The target is a DUF7793 domain-containing protein from an Acidimicrobiia bacterium. The site is a largely nonpolar helical surface comprising Pro90, Val91, Ala94, Leu95, Thr97, Leu98 and Leu102, flanked by Arg93 and Lys101. Beside it lie the strand residues Arg110 to Phe112 and loops bearing Ile29, Glu61, Phe62, Val87 and Leu113.

Target sequence: MSEPIRTPIGMMWVNEAGLLYHRLDEGVIVRAEHAAGIREAVREVSGGAPIRAVVDISGVEFADRKARDAIASSLDDSNEVATAVVVGSPVSRALGTLFLKLSRPARPVRLFLDEEEAARWVAAVPDSD

Starting design, a 90-residue minibinder: MSQKEAKKKLKKIFKEVKEKSSEEELKELLKEAQEVFNIAFDELMKELGINFGNIETELSEEDEEYLLWILEKLYEIKKKVRKKLKKLKQ

Here is the predicted structure of the unmutated complex.
Amino acid sequence: MSEPIRTPIGMMWVNEAGLLYHRLDEGVIVRAEHAAGIREAVREVSGGAPIRAVVDISGVEFADRKARDAIASSLDDSNEVATAVVVGSPVSRALGTLFLKLSRPARPVRLFLDEEEAARWVAAVPDSD
Amino acid sequence: MSQKEAKKKLKKIFKEVKEKSSEEELKELLKEAQEVFNIAFDELMKELGINFGNIETELSEEDEEYLLWILEKLYEIKKKVRKKLKKLKQ
């Protein structure tokens, strides 16, 4: 388990099983300029190795289209090979829906209400390619 | 609740937020806006047959615009309420 680090919008770490966790701050507003700092944090905690991520956006209050597109583009350029997104609030569920349908990340991404289910799914995503 | 009704309710709530100055009224309006949003979102998901957690069904452009609109309006309402509440606590 790595020491947790601060990202522009939350806390990030890697657990003993090698899964990346990113828990966004309660009430956070995600902006397009945050994407670079998130990608830098992923590289720092993972050492640039292929990694599977669990991202908890339950605390997100808003993210406009530019922010969602920047996150999706950054994700497609990252070493995150699959991402499970935890959406514990009604707002986060709506934002996650828009992210998948409008920004359409190229890599495997799915939404979950439950963090444990998210972790199980992302760990089990096949290593195709 | 229809999409037209949801939009009308959120617009009315936003107008009331601009007009009211009482902390109790502003907090109640915020609660009402959140409830309208929650109901509107749940109704949309039910109508599309989308199981939460997995979105396999196509979302039409009209439904995507609607979802974005209620999200943005709720955010505008929250911002305005918080700004007014902050002034009251000086």
């Amino acid at each position: 388990m790595s020491e947790p680090i601060r990202t522009p919008i939350g806390m990030m770490w890697v657990n003993e099983a090698g899964l990346l966790y990113h828990r966004l701050d309660e009430g956070v507003i995600v902006r397009a300029e945050h994407a670079a700092g998130i990608r830098e944090a992923v590289r720092e905690v993972s050492g640039g190795a292929p990694i599977r991520a669990v991202v908890d956006i339950s605390g997100v209050e808003f993210a406009d289209r530019k922010a969602r597109d920047a996150i999706a583009s950054s994700l497609d350029d990252s070493n995150e090979v699959a991402t499970a997104v935890v959406v514990g609030s009604p707002v986060s569920r709506a934002l996650g829906t828009l992210f998948l349908k409008l920004s359409r990340p190229a890599r495997p991404v799915r939404l979950f209400l439950d963090e444990e289910e998210a972790a199980r799914w992302v760990a089990a995503v096949p290593d195709s390619d | 609740m229809s999409q037209k009704e949801a939009k009308k309710k959120l617009k009315k709530i936003f107008k009331e937020v601009k007009e009211k100055s009482s902390e109790e009224e502003l907090k109640e309006l915020l609660k009402e806006a959140q409830e309208v949003f929650n109901i509107a979102f749940d109704e949309l998901m039910k109508e599309l047959g989308i199981n939460f957690g997995n979105i396999e069904t196509e979302l039409s452009e009209e439904d995507e615009e609607y979802l974005l609109w209620i999200l943005e309006k709720l955010y505008e309402i929250k911002k305005k309420v918080r700004k007014k509440l902050k002034k009251l606590k000086q």

All structures and changes in binding described here are computed, not measured.

The binder's second helix sets Phe37, Asn38 and Phe41 against the target's Pro90 to Ala94. The following loop places Phe52 by target Arg93 and Leu113, and Thr57 and Leu59 by Lys101. From the third helix, Leu67, Leu68 and Leu71 cover target Ala94, Leu95 and Leu98, while Glu72 and Tyr75 meet Phe62. Every edit is to the binder, and each candidate is made from and compared with the incumbent, the best design so far.

Predicted binding after Phe41Asp, Leu71Asn, Glu72Met and Tyr75Met is much weaker. Asp41 forms a salt bridge with target Arg93 but leaves Ala94, and Asn71 shifts from target Ala94 and Leu95 to Phe62. Both methionines keep their predecessors' partners. Placing polar groups over a nonpolar surface probably costs more than the salt bridge returns.

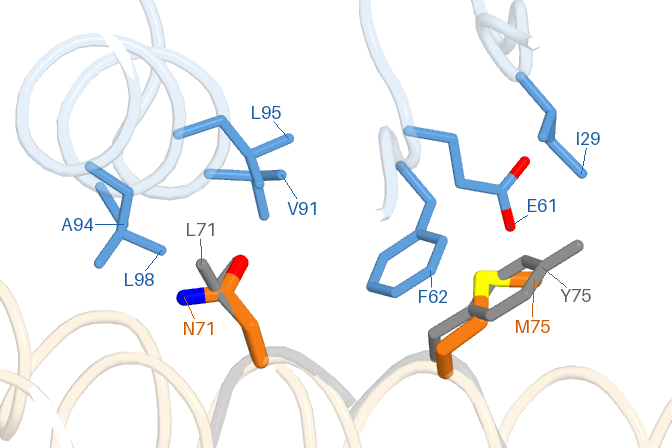
Leu71Asn and Tyr75Met near target Ile29, Phe62, Ala94 and Leu95, with old side chains in gray, new ones in orange and target residues in blue. Each close-up shows one of several predicted models, with close polar atoms joined by dashes; the text goes by what most predictions agree on, which may be fewer bonds.

The next candidate carries Lys80Thr and is predicted to perform like the incumbent. Neither side chain at this third-helix position makes lasting contact with the target, which likely explains the indifference.

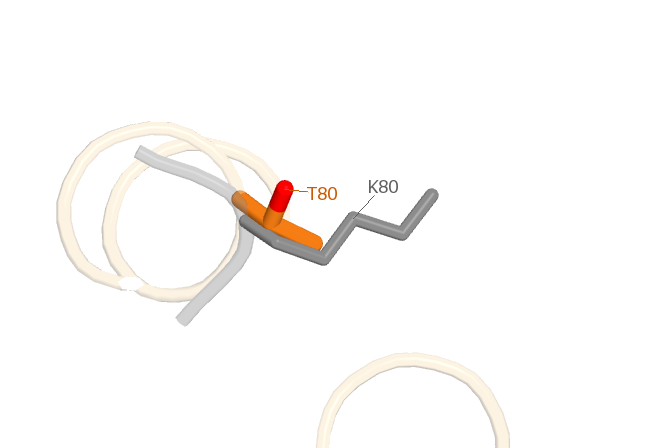
Lys80Thr, with no target residue close enough to draw.

Comparing Leu67Arg, Leu68Phe and Leu71Met with the incumbent gives the incumbent a large predicted advantage. Arg67 hydrogen-bonds to target Thr97 but gives up Ala94, Phe68 extends to target Asp64 and Arg68, and Met71 retains the leucine's contacts. New salt bridges appear, but binder Thr57 and Leu59 release target Lys101. The larger side chains may displace the loop.

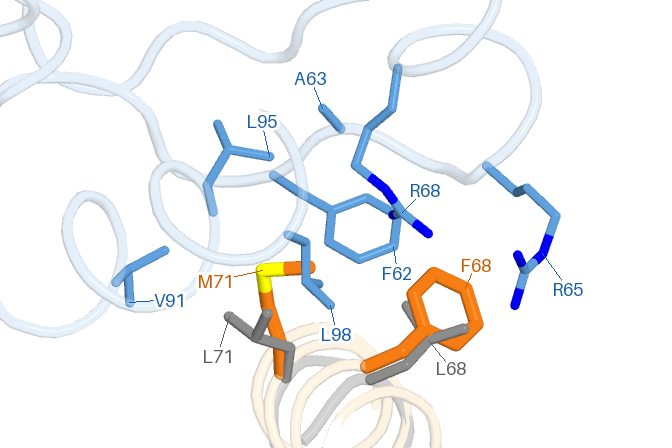
Leu71Met and Leu68Phe near target Phe62, Arg68, Leu95 and Leu98.

Binding after Val17Ala, Ile55Gly, Ser60Gly and Glu61Asp is predicted to be stronger, and all four edits enter the incumbent. Only position 55 meets the target, marginally, at Lys101 before and Arg110 after. The backbone hydrogen bond to target Lys101 passes from binder Thr57 to Leu59. The glycines may let the loop settle differently, although no edit can be credited individually.

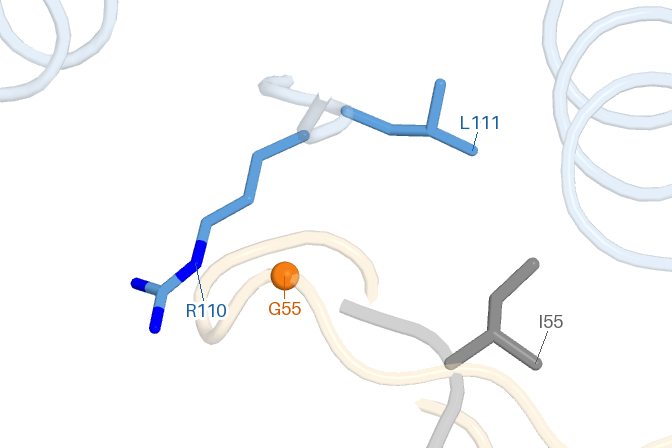
Ile55Gly near target Arg110 and Leu111, with the old binder laid onto the new pose.

With Phe37Trp, Phe41Gln and Glu64Ile, the binder falls far below the incumbent in predicted binding. Trp37 adds target Ala94 to Pro90 and Val91, and Ile64 adds Lys101 to Leu102. Gln41 trades target Arg93 and Ala94 for Pro90, hydrogen-bonding to its backbone, and the loop's bond to Lys101 reverts to binder Thr57. Crowding at 37 or polarity at 41 could be responsible.

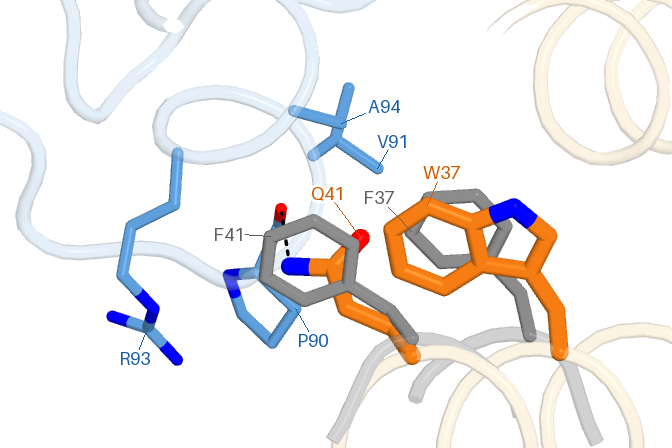
Phe37Trp and Phe41Gln near target Pro90, Val91, Arg93 and Ala94.

Gly53Pro, Leu59Ile, Leu67Trp and Glu72Asp, set against the incumbent, are at a large predicted disadvantage. The candidate cannot be placed reliably on the target, so its contacts are unknown. Proline restricts the loop, and tryptophan may be too bulky where Leu67 meets target Ala94 and Leu98.

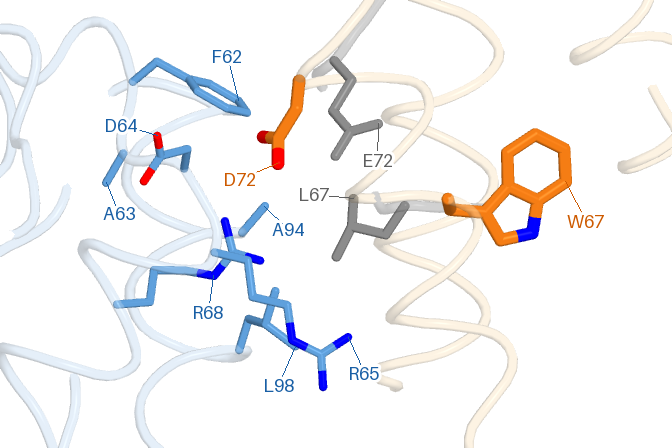
Glu72Asp and Leu67Trp near target Phe62, Ala94 and Leu98.

After Leu59Gln, Leu67Tyr, Leu68Gln and Glu72Ile, modelled binding is much weaker. Gln59 stays against target Lys101 but loses the backbone hydrogen bond, and Tyr67 moves from Ala94 to Thr97. Gln68 and Ile72 still touch target Leu98 and Phe62, respectively. The changes at 59 and 67 are therefore the more visible suspects.

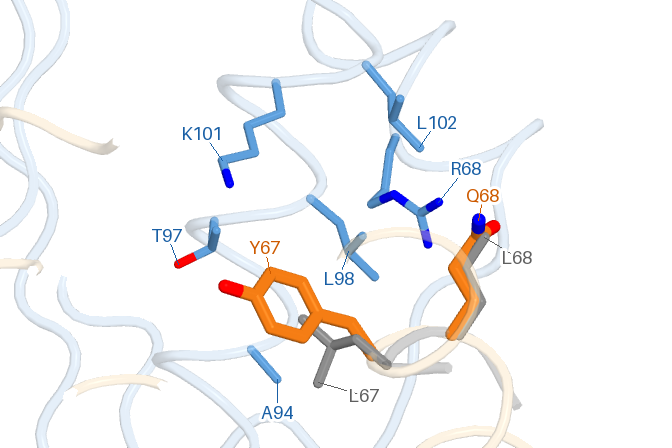
Leu67Tyr and Leu68Gln near target Ala94, Thr97, Leu98 and Lys101.

The Leu88Met candidate roughly matches the incumbent in predicted binding. Position 88, at the end of the third helix, is clear of the target with either residue. Binder Tyr75 loses contact with target Glu61, at no evident cost.

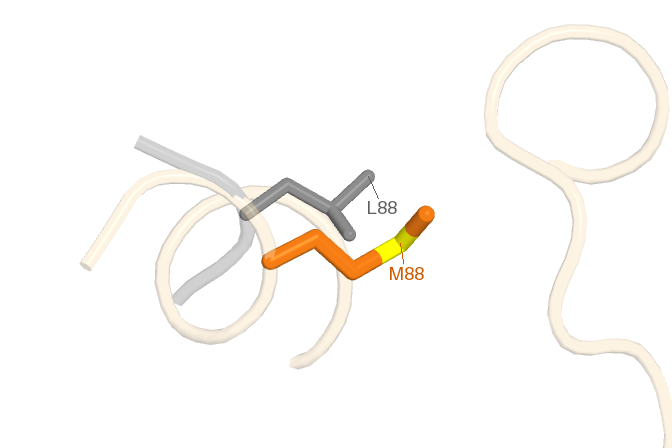
Leu88Met, with no target residue in range.

Ser22Glu, Glu24Asn and Glu56Asn together give a predicted tie with the incumbent. These polar exchanges, in two loops and at the start of the second helix, all lie off the interface. Binder Glu64 gains contact with target Lys101 without apparent benefit.

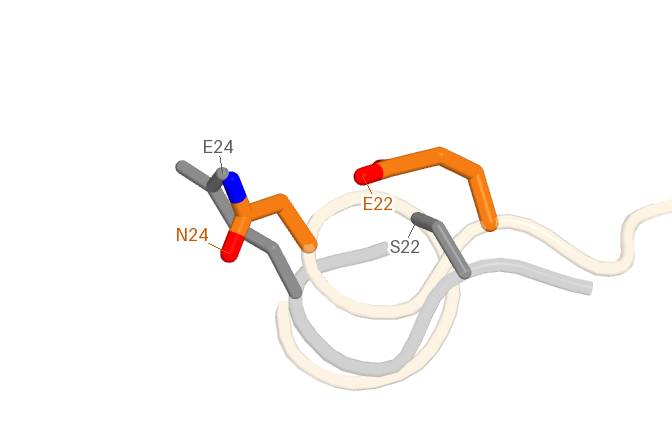
Ser22Glu and Glu24Asn, with no target residue nearby.

Binding after Gln34Ile, Phe37Met, Leu59Tyr and Arg82Asn is computed to be much weaker, and the model finds no dependable arrangement of the complex. The edits alter side chains that met target Pro90, Val91 and Lys101 and remove the arginine paired with target Glu61. This candidate alone cannot separate their effects.

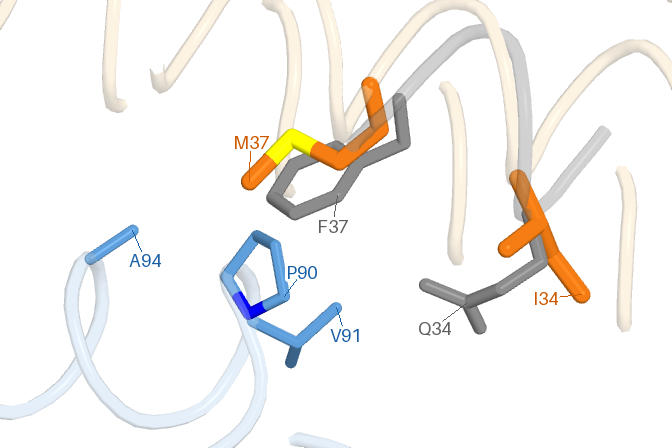
Phe37Met and Gln34Ile near target Pro90, Val91 and Ala94.

A candidate bearing Leu59Pro, Leu71Ala and Tyr75Arg is predicted to underperform the incumbent by a wide margin, and it docks differently. Pro59 leaves target Lys101 for Arg65 and Leu98, while Ala71 leaves Ala94 and Leu95 for Ile29 and Phe62. Arg75 keeps only Ile29 and approaches target Arg31. Lost nonpolar bulk and repulsion between the arginines plausibly both contribute.

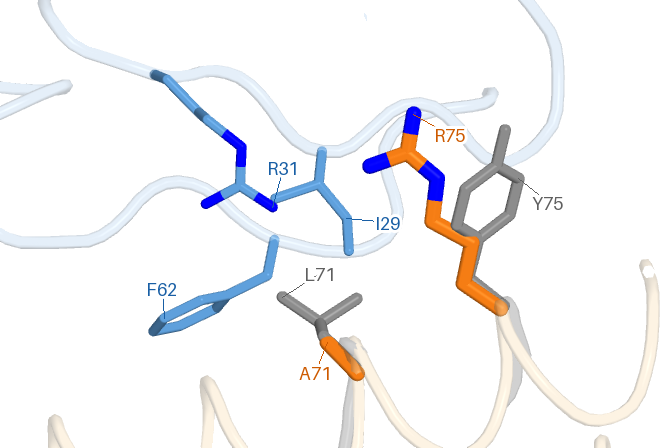
Leu71Ala and Tyr75Arg near target Ile29, Arg31 and Phe62, with the old binder superposed on the new pose.

For Phe37Met alone versus the incumbent, the prediction strongly favors the incumbent. Methionine still touches target Pro90 and Val91, but binder Leu67 loses Ala94. A flat, rigid ring presumably fits this surface and supports neighboring side chains better than a flexible chain does. This edit could account for much of the loss in the earlier candidate that contained it.

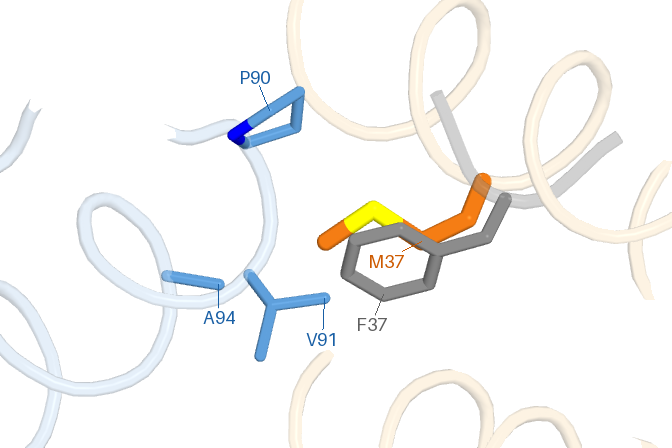
Phe37Met near target Pro90, Val91 and Ala94.

Predicted binding after Gln34Lys, Phe52Trp and Leu67Met is weaker. Lys34 loses a faint contact with target Val91, and Met67 exchanges Leu98 for Thr97. Trp52 adds target Val87 to Arg93, Leu111 and Leu113, and binder Asp61 forms a salt bridge with target Lys101. These gains may not compensate for the lost contact with Leu98.

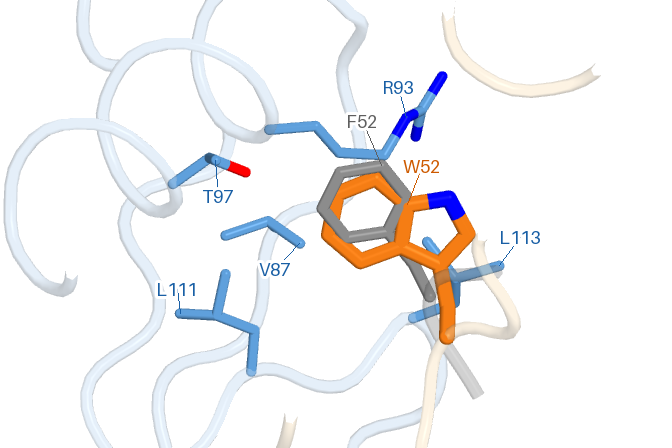
Phe52Trp near target Val87, Arg93, Leu111 and Leu113.

With Gln34His, Leu59Phe and Arg82His, the binder is expected to underperform the incumbent. Phe59 preserves both interactions with target Lys101 and adds Thr97, whereas neither histidine engages the target. Loss of the salt bridge from binder Arg82 to target Glu61 is a plausible cause, since histidine is shorter and mostly uncharged.

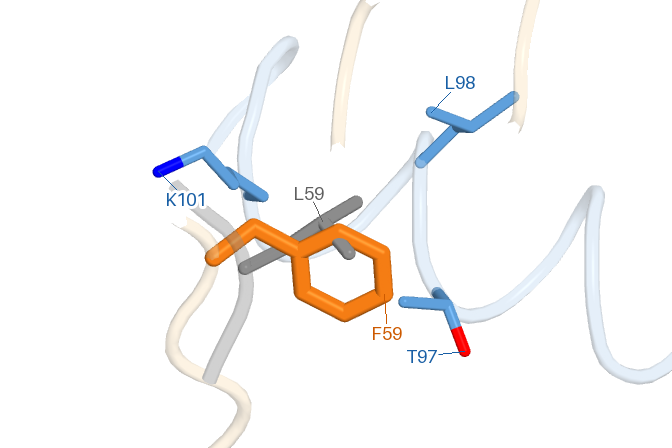
Leu59Phe near target Thr97, Leu98 and Lys101.

Phe37Leu, Phe41Tyr and Gly53Ala versus the incumbent yields a large predicted advantage for the incumbent. Leu37 and Tyr41 keep their predecessors' partners, Tyr41 adds a hydrogen bond to target Thr97, and Ala53 makes no stable contact. The contacts do not explain the drop, though it agrees with a preference for phenylalanine at 37.

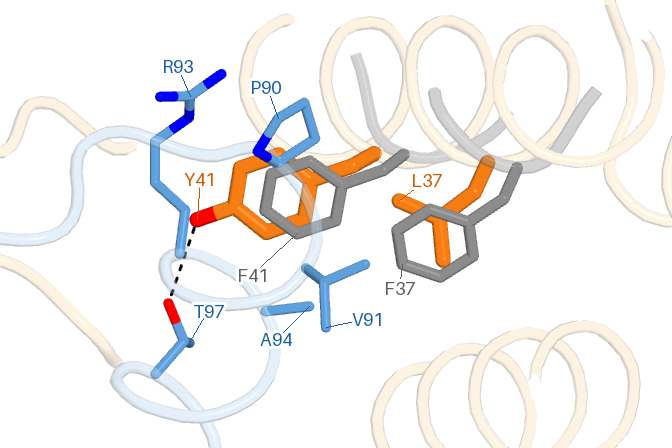
Phe41Tyr and Phe37Leu near target Pro90, Val91, Arg93, Ala94 and Thr97.

After Leu67Pro, Leu71Met, Glu72Gln and Leu74Val, predicted binding is far weaker, and no trustworthy placement emerges. All four edits lie in the third helix, which faces target Phe62, Ala94, Leu95 and Leu98. Proline cannot donate a helical backbone hydrogen bond and may distort this segment.

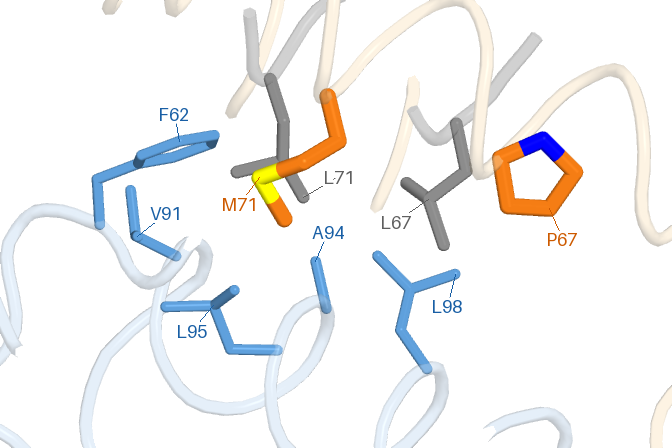
Leu71Met and Leu67Pro near target Phe62, Ala94, Leu95 and Leu98.

The Leu68Thr candidate is predicted to outperform the incumbent and replaces it. Leucine rests against target Leu98, whereas threonine only grazes it, so added contact does not explain the gain. A smaller side chain may let the helix seat more comfortably. The phenylalanine and glutamine tried here are both larger than threonine, although neither was tested alone.

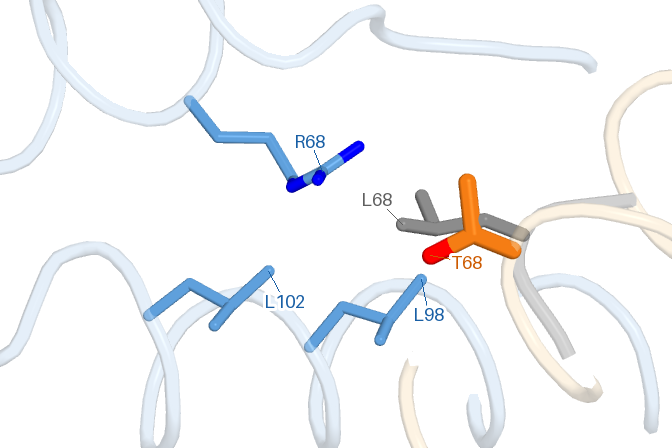
Leu68Thr near target Arg68, Leu98 and Leu102.

Lys8Glu, Phe41Leu and Glu56Asn, compared with the incumbent, hold the predicted advantage and are carried forward. Positions 8 and 56 lie away from the target. Leu41 keeps target Ala94 and exchanges Arg93 for Pro90, while binder Phe52 gains Phe112 and Leu59 gains Thr97. A compact nonpolar residue at 41 may let the loop draw closer, but its effect is not isolated.

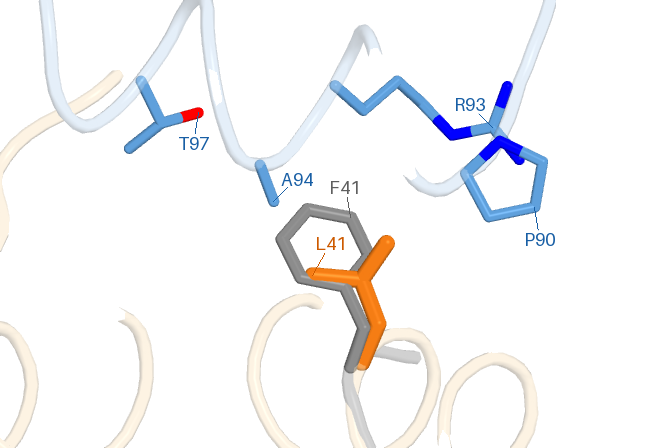
Phe41Leu near target Pro90, Arg93, Ala94 and Thr97.

Binding after Asn38Phe, Phe52Gly and Asn54Met is predicted to be weaker. Phe38 keeps target Pro90, and Met54 only brushes Arg110 and Leu111. Gly52 gives up target Val87, Arg93, Leu111, Phe112 and Leu113, and binder Glu64 loses Leu102. Removing the ring from this mostly nonpolar patch is the likeliest cause.

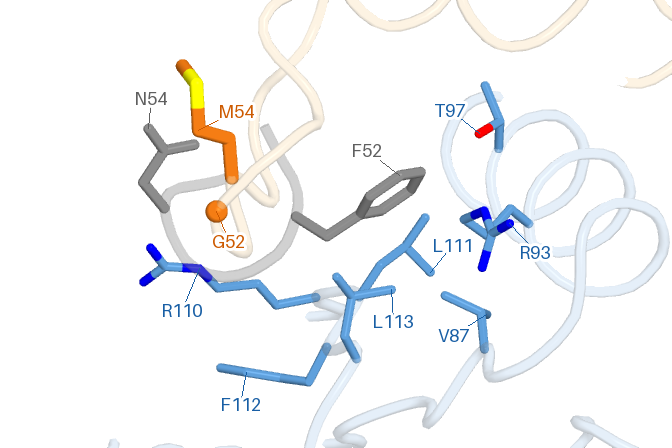
Phe52Gly and Asn54Met near target Val87, Arg93 and Arg110 to Leu113.

The best design overall carries Lys8Glu, Val17Ala, Phe41Leu, Ile55Gly, Glu56Asn, Ser60Gly, Glu61Asp and Leu68Thr. It is predicted to bind far better than the start, and its interface is modelled with confidence.

Final design: MSQKEAKEKLKKIFKEAKEKSSEEELKELLKEAQEVFNIALDELMKELGINFGNGNTELGDEDEEYLTWILEKLYEIKKKVRKKLKKLKQ

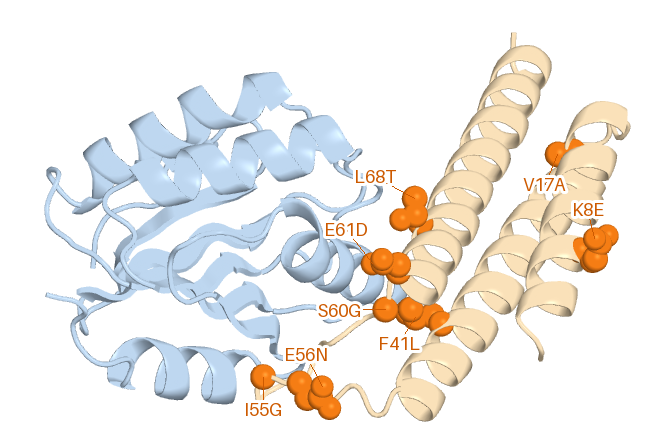
The final complex, with the target in pale blue, the binder in pale orange and side chains that differ from the start as orange spheres.

The predictions favor a close nonpolar fit along the target's helical surface. The firmest side-chain evidence, from single edits, supports phenylalanine at binder position 37, against target Pro90 and Val91, and a small residue such as threonine at 68. Combined edits suggest leucine at 41 over target Pro90 and Ala94, at 67 over Ala94, Thr97 and Leu98, and at 71 over Phe62 and Leu95. They also support an aromatic ring at 52, between target Val87, Arg93 and Leu111 to Leu113, and tyrosine at 75 against Ile29 and Phe62.

Polar contacts border this core. In the final model, binder Gly53 hydrogen-bonds to target Arg110 and Leu111, and Leu59 makes a backbone hydrogen bond to Lys101. Binder Asp61 pairs with target Lys101, and binder Arg82 with target Glu61. The predictions disfavor candidates with polar residues at 41 or 71, bulky or charged residues at 67, arginine at 75, or proline in the contact loop or third helix. Added hydrogen bonds and salt bridges do not rescue candidates that disturb the nonpolar fit.